Changing a nanobody against an MmcQ/YjbR family protein

The target is an MmcQ/YjbR family DNA-binding protein from an Acidimicrobiales bacterium.

Target sequence: MLNKLRSVVLSLPGVEERVSHHAPSFYVRSKSFCRFHDVEFGSDDRVALWCRAPSGAAAELSTAEPERFFQPTPSASGVFADWLGVYLDTVGSDAPDWKELGAMLEEAYRLVAPKRLAAELDQR

Starting nanobody, numbered sequentially along the chain: EVQLVESGGGLVQPGGSLRLSCAASGFNIGVYAVAWFRQAPGKEREGVSGIAPAQGRTYYADSVKGRFTISSDNAKNTVYLQMNSLRPEDTAVYYCARGRPWGVRALDPSNADYWGKGTLVTVSS

Folding the sequences together gives this model.
């Protein structure tokens, strides 16, 4: 899972991996947009990613599809407000689709990336 | 219940303009992507234009770039498609669709989970 996530997000312009609070985290210019969580990195027994999402989307998606999506840590003033949690250890019809996840991670990136770096994606 | 209602279709001469509206209910257009698709007789449904939530980033099929403009009014929960410099090949039933907040750039109908009934646009002399 982590290596697959790396292959997706490190392909985006200017993305760097750092460890933040014992979890692999992905940044563009100093702004994080994605984190990886599993047992090794201090999560519960689930494997998941967290990513930035449009305001309100995490609440709506986690309500509509709770087997796939969750809100990582609700906090009115916290760093992870408006972040979407996505389970990666799901199976069957709820199994992760890395094509969909790639599109999701690109949108998370675009929410924080400088416009000139995001524009490189438009030319691909 | 999620509903999308298109309006504004009609008969127009080549070079003319129309503005389509997509009134959404049962969800907040600021949270989901909304896109326009069209289907001409005997052809596959194709993506025309899409608008991403939050930032309002817009996407266009190459055949309509520079002529069509997608926009939204979140207070009215409505998405618009301004169609200028219309051509006979723009004749189609136009559908509004809701999709995931991501993937709208591809203008792929498989990303859509709810569809309107469509509005007919005819461009003819």
């Amino acid at each position: 899972m982590l290596n697959k996530l790396r292959s997706v997000v490190l392909s985006l312009p200017g993305v760097e991996e750092r460890v933040s609070h014992h979890a692999p985290s992905f940044y563009v210019r100093s702004k994080s947009f994605c984190r990886f969580h599993d047992v090794e990195f201090g999560s519960d027994d689930r494997v998941a990613l967290w990513c930035r999402a449009p305001s309100g989307a995490a609440a709506e998606l986690s309500t509509a599809e709770p087997e796939r999506f969750f809100q990582p840590t609700p906090s009115a003033s916290g760093v992870f407000a408006d972040w979407l949690g996505v389970y990666l250890d799901t199976v069957g019809s709820d199994a992760p689709d890395w094509k969909e996840l790639g599109a999701m991670l690109e949108e998370a990136y675009r929410l924080v990336a400088p416009k000139r770096l995001a524009a490189e994606l438009d030319q691909r | 219940e999620v509903q999308l209602v298109e309006s504004g279709g009609g008969l127009v001469q080549p070079g003319g303009s129309l503005r389509l509206s997509c009134a959404a209910s049962g969800f907040n257009i600021g949270v989901y992507a909304v896109a326009w698709f069209r289907q001409a007789p005997g052809k596959e449904r194709e993506g025309v234009s899409g608008i991403a939530p939050a930032q309002g980033r817009t996407y266009y099929a190459d055949s309509v770039k520079g002529r069509f403009t997608i926009s939204s009014d979140n207070a009215k929960n409505t998405v618009y498609l301004q169609m200028n410099s219309l051509r006979p090949e723009d004749t189609a039933v136009y559908y509004c669709a809701r999709g995931r907040p991501w993937g709208v750039r591809a203008l792929d109908p498989s990303n859509a989970d709810y569809w309107g009934k469509g509005t007919l646009v005819t461009v003819s002399s």

All structures and outcomes here are computed predictions, and none comes from an experiment.

The first trial is Q55→V, in the nanobody's CDR2, and the interaction is predicted to gain strength over the starting design. The glutamine only grazes the target's R110, whereas the valine rests against its E107. A compact nonpolar side chain probably suits the carbon stem of that glutamate. The binder's W102 loses contact with the target's F69, but the change is kept.

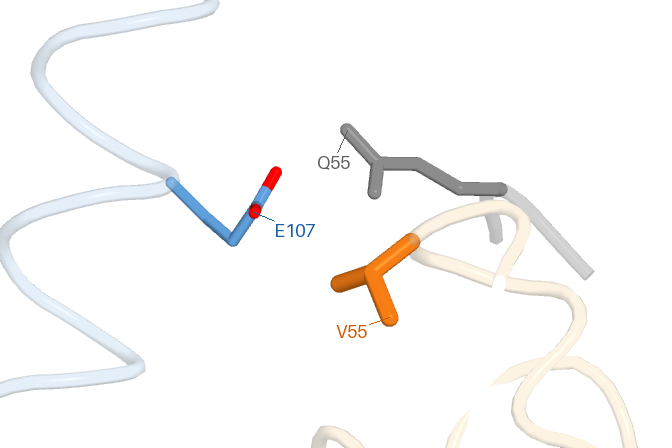
Q55→V near the target's E107, with the old binder laid onto the new pose, the old side chain gray, the new one orange and target residues blue. Each close-up shows one of several predicted models, with close polar atoms joined by dashes; the text follows the consensus of the predictions, so the two can differ.

Next comes F27→Y + V55→H, which performs worse in the model than the best design so far. In CDR1, tyrosine brushes the target's E60 just as phenylalanine does, and histidine still lies against the target's E107. The binder's V104 even gains a contact with the target's K99, so the contacts do not explain the decline.

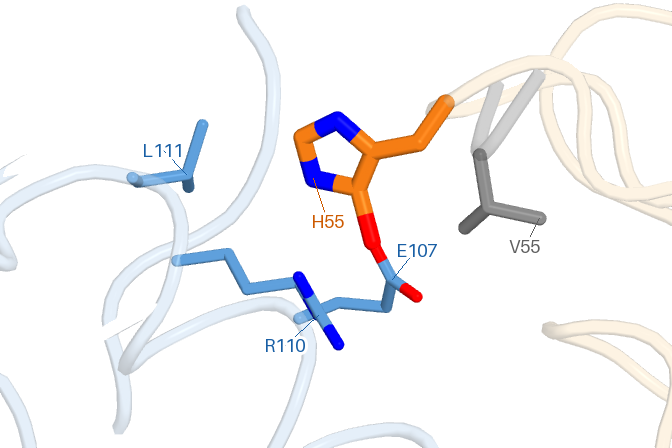
V55→H beside the target's E107, R110 and L111.

With R100→G, in CDR3, predicted binding falls far below that of the best design so far. The arginine forms salt bridges with the target's E65 and E100, despite the like charge of the target's R68 nearby. The variant cannot be placed reliably on the target. Glycine removes both bridges and may also loosen the loop.

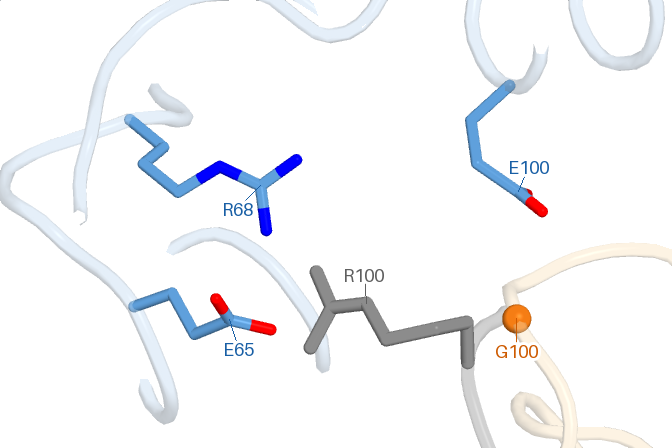
R100→G with the target's E65, R68 and E100.

Per the model, P53→T + V55→T + R100→L + V104→L probably impairs recognition. The binder's L100 trades the salt bridges for contact with the target's L61, and its L104 gives up valine's hold on the target's E100 and A103. T55 only skims the target's E107 and L111, while position 53 makes no lasting contact either way. Elsewhere the binder's A54 meets the target's P54 and its R105 pairs with the target's E106, but these gains apparently fall short. No single change can be blamed.

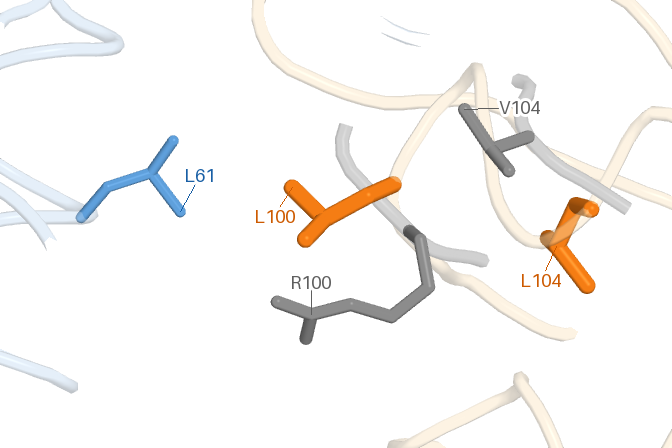
R100→L and V104→L near the target's L61, with the old binder laid onto the new pose.

For R100→E, predicted affinity decreases. The salt bridges give way to a binder carboxylate close to the target's own E100, and the binder's W102 loses contact with the target's E107. Repulsion where there was attraction is the likely cause, suggesting that this spot prefers a positive charge.

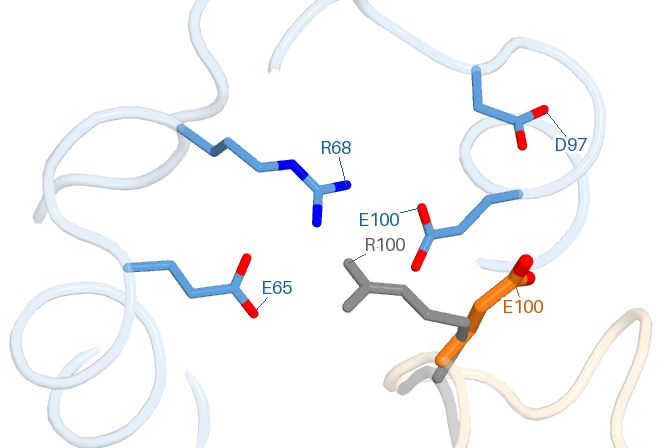
R100→E among the target's E65, R68, D97 and E100.

The P101→R + V104→I variant is predicted to bind far worse. In the best design so far, these CDR3 residues lie against the target, P101 on L61 and V104 on E100 and A103. The variant has no dependable pose. A charge pressed against leucine could be costly, though the isoleucine may contribute too.

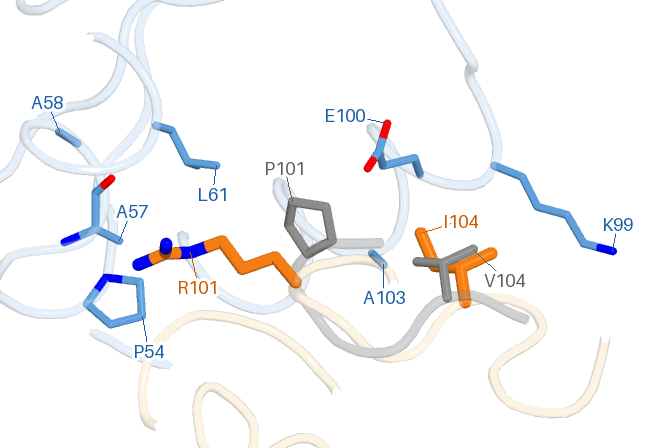
P101→R and V104→I laid onto the earlier pose, near target residues including L61, E100 and A103.

With V31→G + V104→R, the modelled interaction loses a great deal of strength. The binder's V31, in CDR1, covers the target's A57, E60 and L61, and glycine has no side chain to do that job. Arginine brings a charge to the small contact with the target's E100 and A103, near its K99. Either could be harmful, but the model finds no convincing arrangement to inspect.

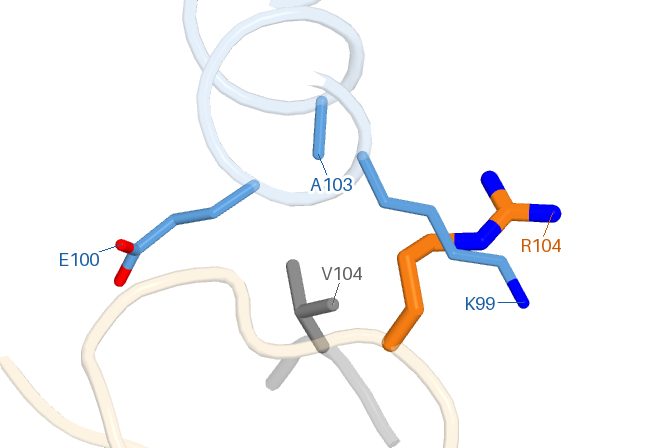
V104→R laid onto the earlier pose, beside the target's K99, E100 and A103.

The F27→T + R100→P + P101→M + R105→T variant is predicted to perform far worse than the best design so far. It replaces residues that touch the target's E60 and L61, and removes the salt bridges from R100 to the target's E65 and E100 and from R105 to the target's D97. Its placement is uncertain. Losing both arginines beside an acidic surface is a plausible cause, as is shifting the proline within the loop.

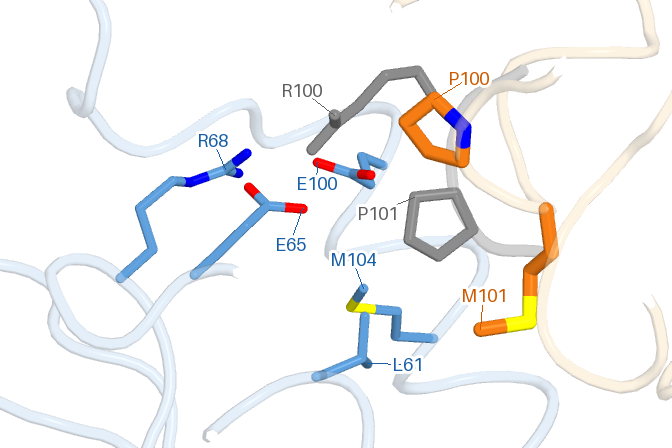
R100→P and P101→M laid onto the earlier pose, near the target's L61, E65, R68, E100 and M104.

With N28→R + V104→Y, computed binding parallels that of the best design so far. In CDR1, a backbone hydrogen bond to the target's E60 gives way to arginine leaning on that residue. The tyrosine keeps valine's contacts with the target's E100 and A103 and reaches its K99 as well. Position 104 can evidently hold a large ring, but the pair brings no net gain and is not kept.

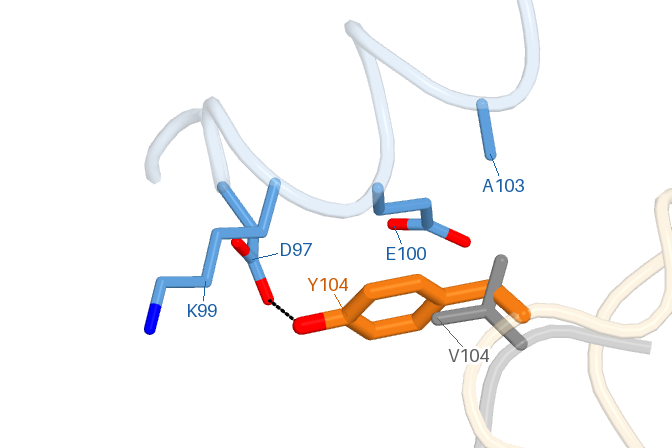
V104→Y beside the target's D97, K99, E100 and A103.

According to the model, F27→G + Y32→R + V55→L + P101→I probably weakens recognition. In CDR1, Y32 sits on the target's L61 and hydrogen-bonds to its E65, and arginine exchanges both for a salt bridge to its E60. The binder's I101 moves from the target's L61 to E100 and M104, while positions 27 and 55 keep their contacts. The binder's A54, R57 and W102 gain contacts with the target's P54, R110 and L84, respectively. Two residues leaving L61 may outweigh those gains.

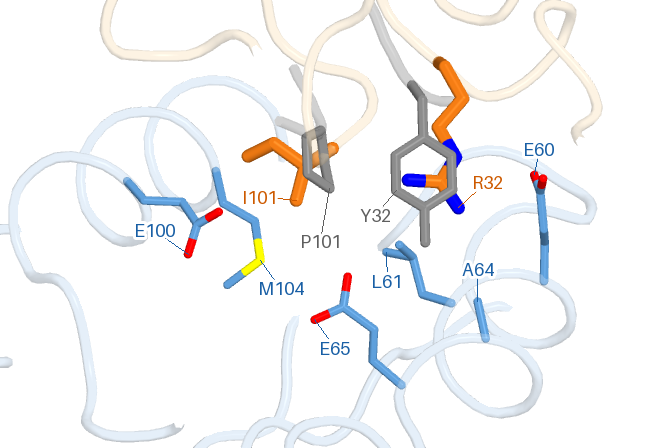
Y32→R and P101→I among the target's E60, L61, A64, E65, E100 and M104.

With Y32→Q alone, predicted affinity drops. The glutamine makes only a glancing contact with the target's E100, retaining neither the packing on its L61 nor the hydrogen bond to its E65. Tyrosine probably suits this spot because it offers a ring to the leucine and a hydroxyl to an acid.

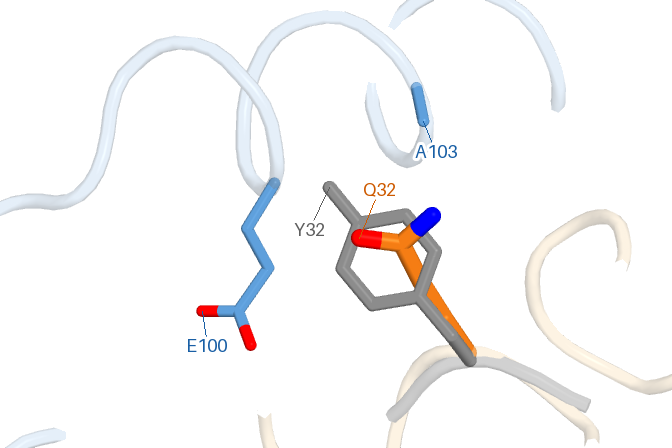
Y32→Q near the target's E100 and A103, with the old binder laid onto the new pose.

The P101→F + G103→F variant is predicted to bind far better. Where proline reaches only the target's L61, F101 spans its L61, F69, E100 and M104. The binder's G103 has no stable contact, but F103 covers the target's A103, M104 and E107. The rings flank W102 in CDR3 and probably bury a largely nonpolar patch between the target's helices, though their separate shares are unknown. The binder's V55 and W102 leave the target's E107, while its A54, W102 and R105 gain the target's P54, L84 and A103, respectively. Both changes are carried forward.

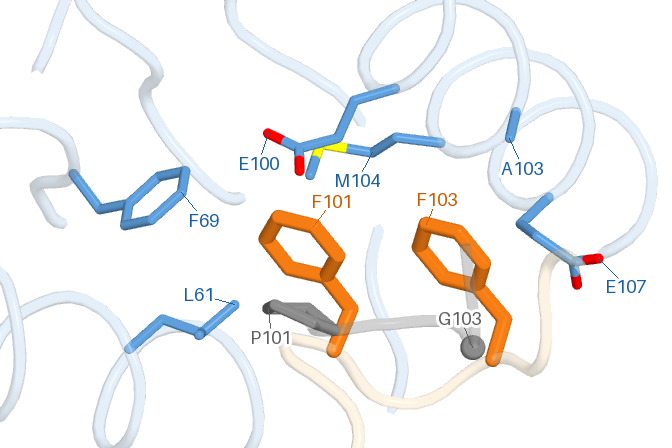
P101→F and G103→F against the target's L61, F69, E100, A103, M104 and E107.

With F27→R, the modelled interaction keeps about the strength of the new best design so far. Neither side chain holds a contact with the target. The binder's N28 and Y32 gain hydrogen bonds to the target's E60 and its V55 meets the target's P54, but Y32 slips off the target's L61. These shifts seem to cancel, and the change is not kept.

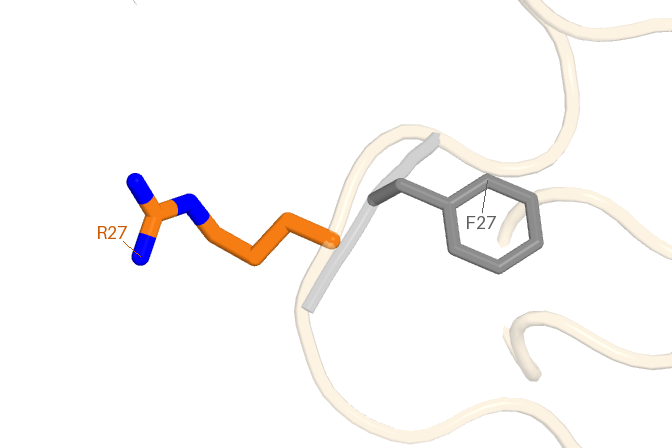
F27→R, with no target residue close enough to be drawn.

The F27→R + V34→I + P53→T + N111→D variant performs better in the model and becomes the best design so far. This time R27 forms a salt bridge with the target's E60. The binder's N28 and Y32 again hydrogen-bond to that glutamate, and N28 also packs against it as V31 moves off. Positions 34, 53 and 111 have no persistent target contact before or after. Since arginine alone makes little difference, they may help by positioning the loops, but the gain belongs to the set.

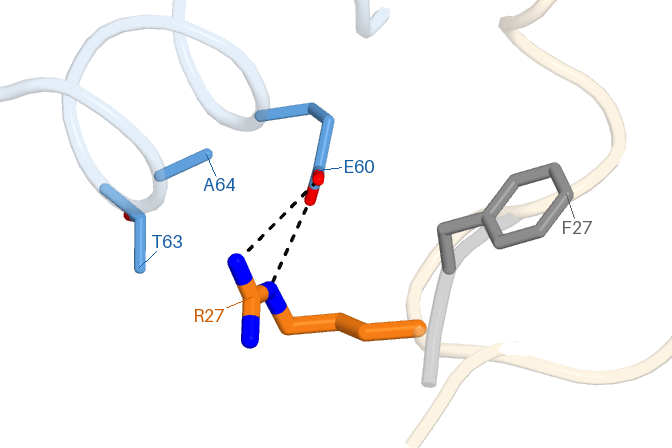
F27→R beside the target's E60, T63 and A64.

With V31→I + R57→M + R100→Y + W102→F, predicted binding falls far short of the best design so far, and no trustworthy pose emerges. The changes remove two salt bridges, from the binder's R57 to the target's E107 and from its R100 to the target's E100. They also enlarge V31, which abuts the target's A57, and shrink W102, which touches the target's A53, P54, A57, L61, L84, M104 and E107. Lost charge pairing and a poorer central fit could both contribute.

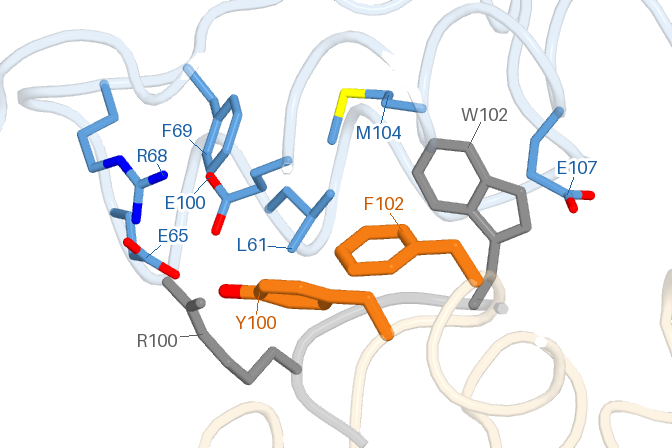
R100→Y and W102→F laid onto the earlier pose, near target residues including L61, E100 and M104.

Per the model, R100→K probably leaves recognition intact. Lysine only brushes the target's L61 and E100, so the salt bridge is gone, but so is the close approach to the target's R68. Keeping a positive charge here may matter more than making one particular bridge. The arginine stays.

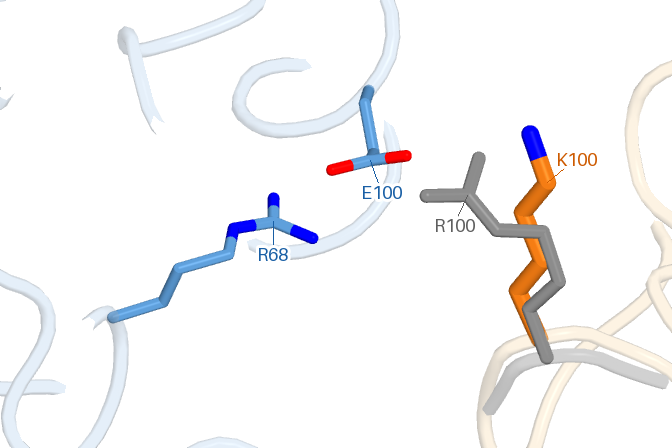
R100→K near the target's R68 and E100.

The overall best design carries F27→R + V34→I + P53→T + Q55→V + P101→F + G103→F + N111→D. It is predicted to bind far better than the starting nanobody, with a confidently modelled interface.

Final sequence: EVQLVESGGGLVQPGGSLRLSCAASGRNIGVYAIAWFRQAPGKEREGVSGIATAVGRTYYADSVKGRFTISSDNAKNTVYLQMNSLRPEDTAVYYCARGRFWFVRALDPSDADYWGKGTLVTVSS

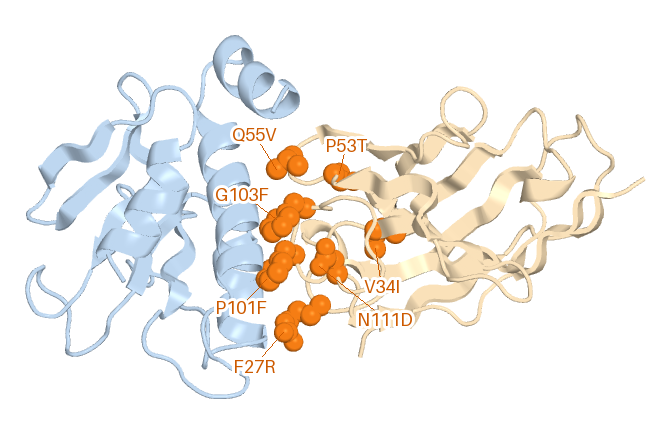
The final complex, with the target pale blue, the binder pale orange and side chains that differ from the start as orange spheres.

The predictions favor an aromatic center in CDR3, with F101, W102 and F103 covering the target's surface around L61, F69, L84 and M104. Around it they favor charged and polar partners for the target's glutamates: arginine or lysine at binder position 100 near E100, R27, N28 and Y32 around E60, and R57 by E107, although R57 is never changed alone. Tyrosine at 32 also covers the target's L61, and valines at 31 and 55 supply compact contacts with the target's A57 and P54. The clearest things to avoid are glycine or an acid at binder position 100 and glutamine at 32. Arginine at 101, glycine at 31 and a smaller ring at 102 also look risky, though each appears only alongside other changes.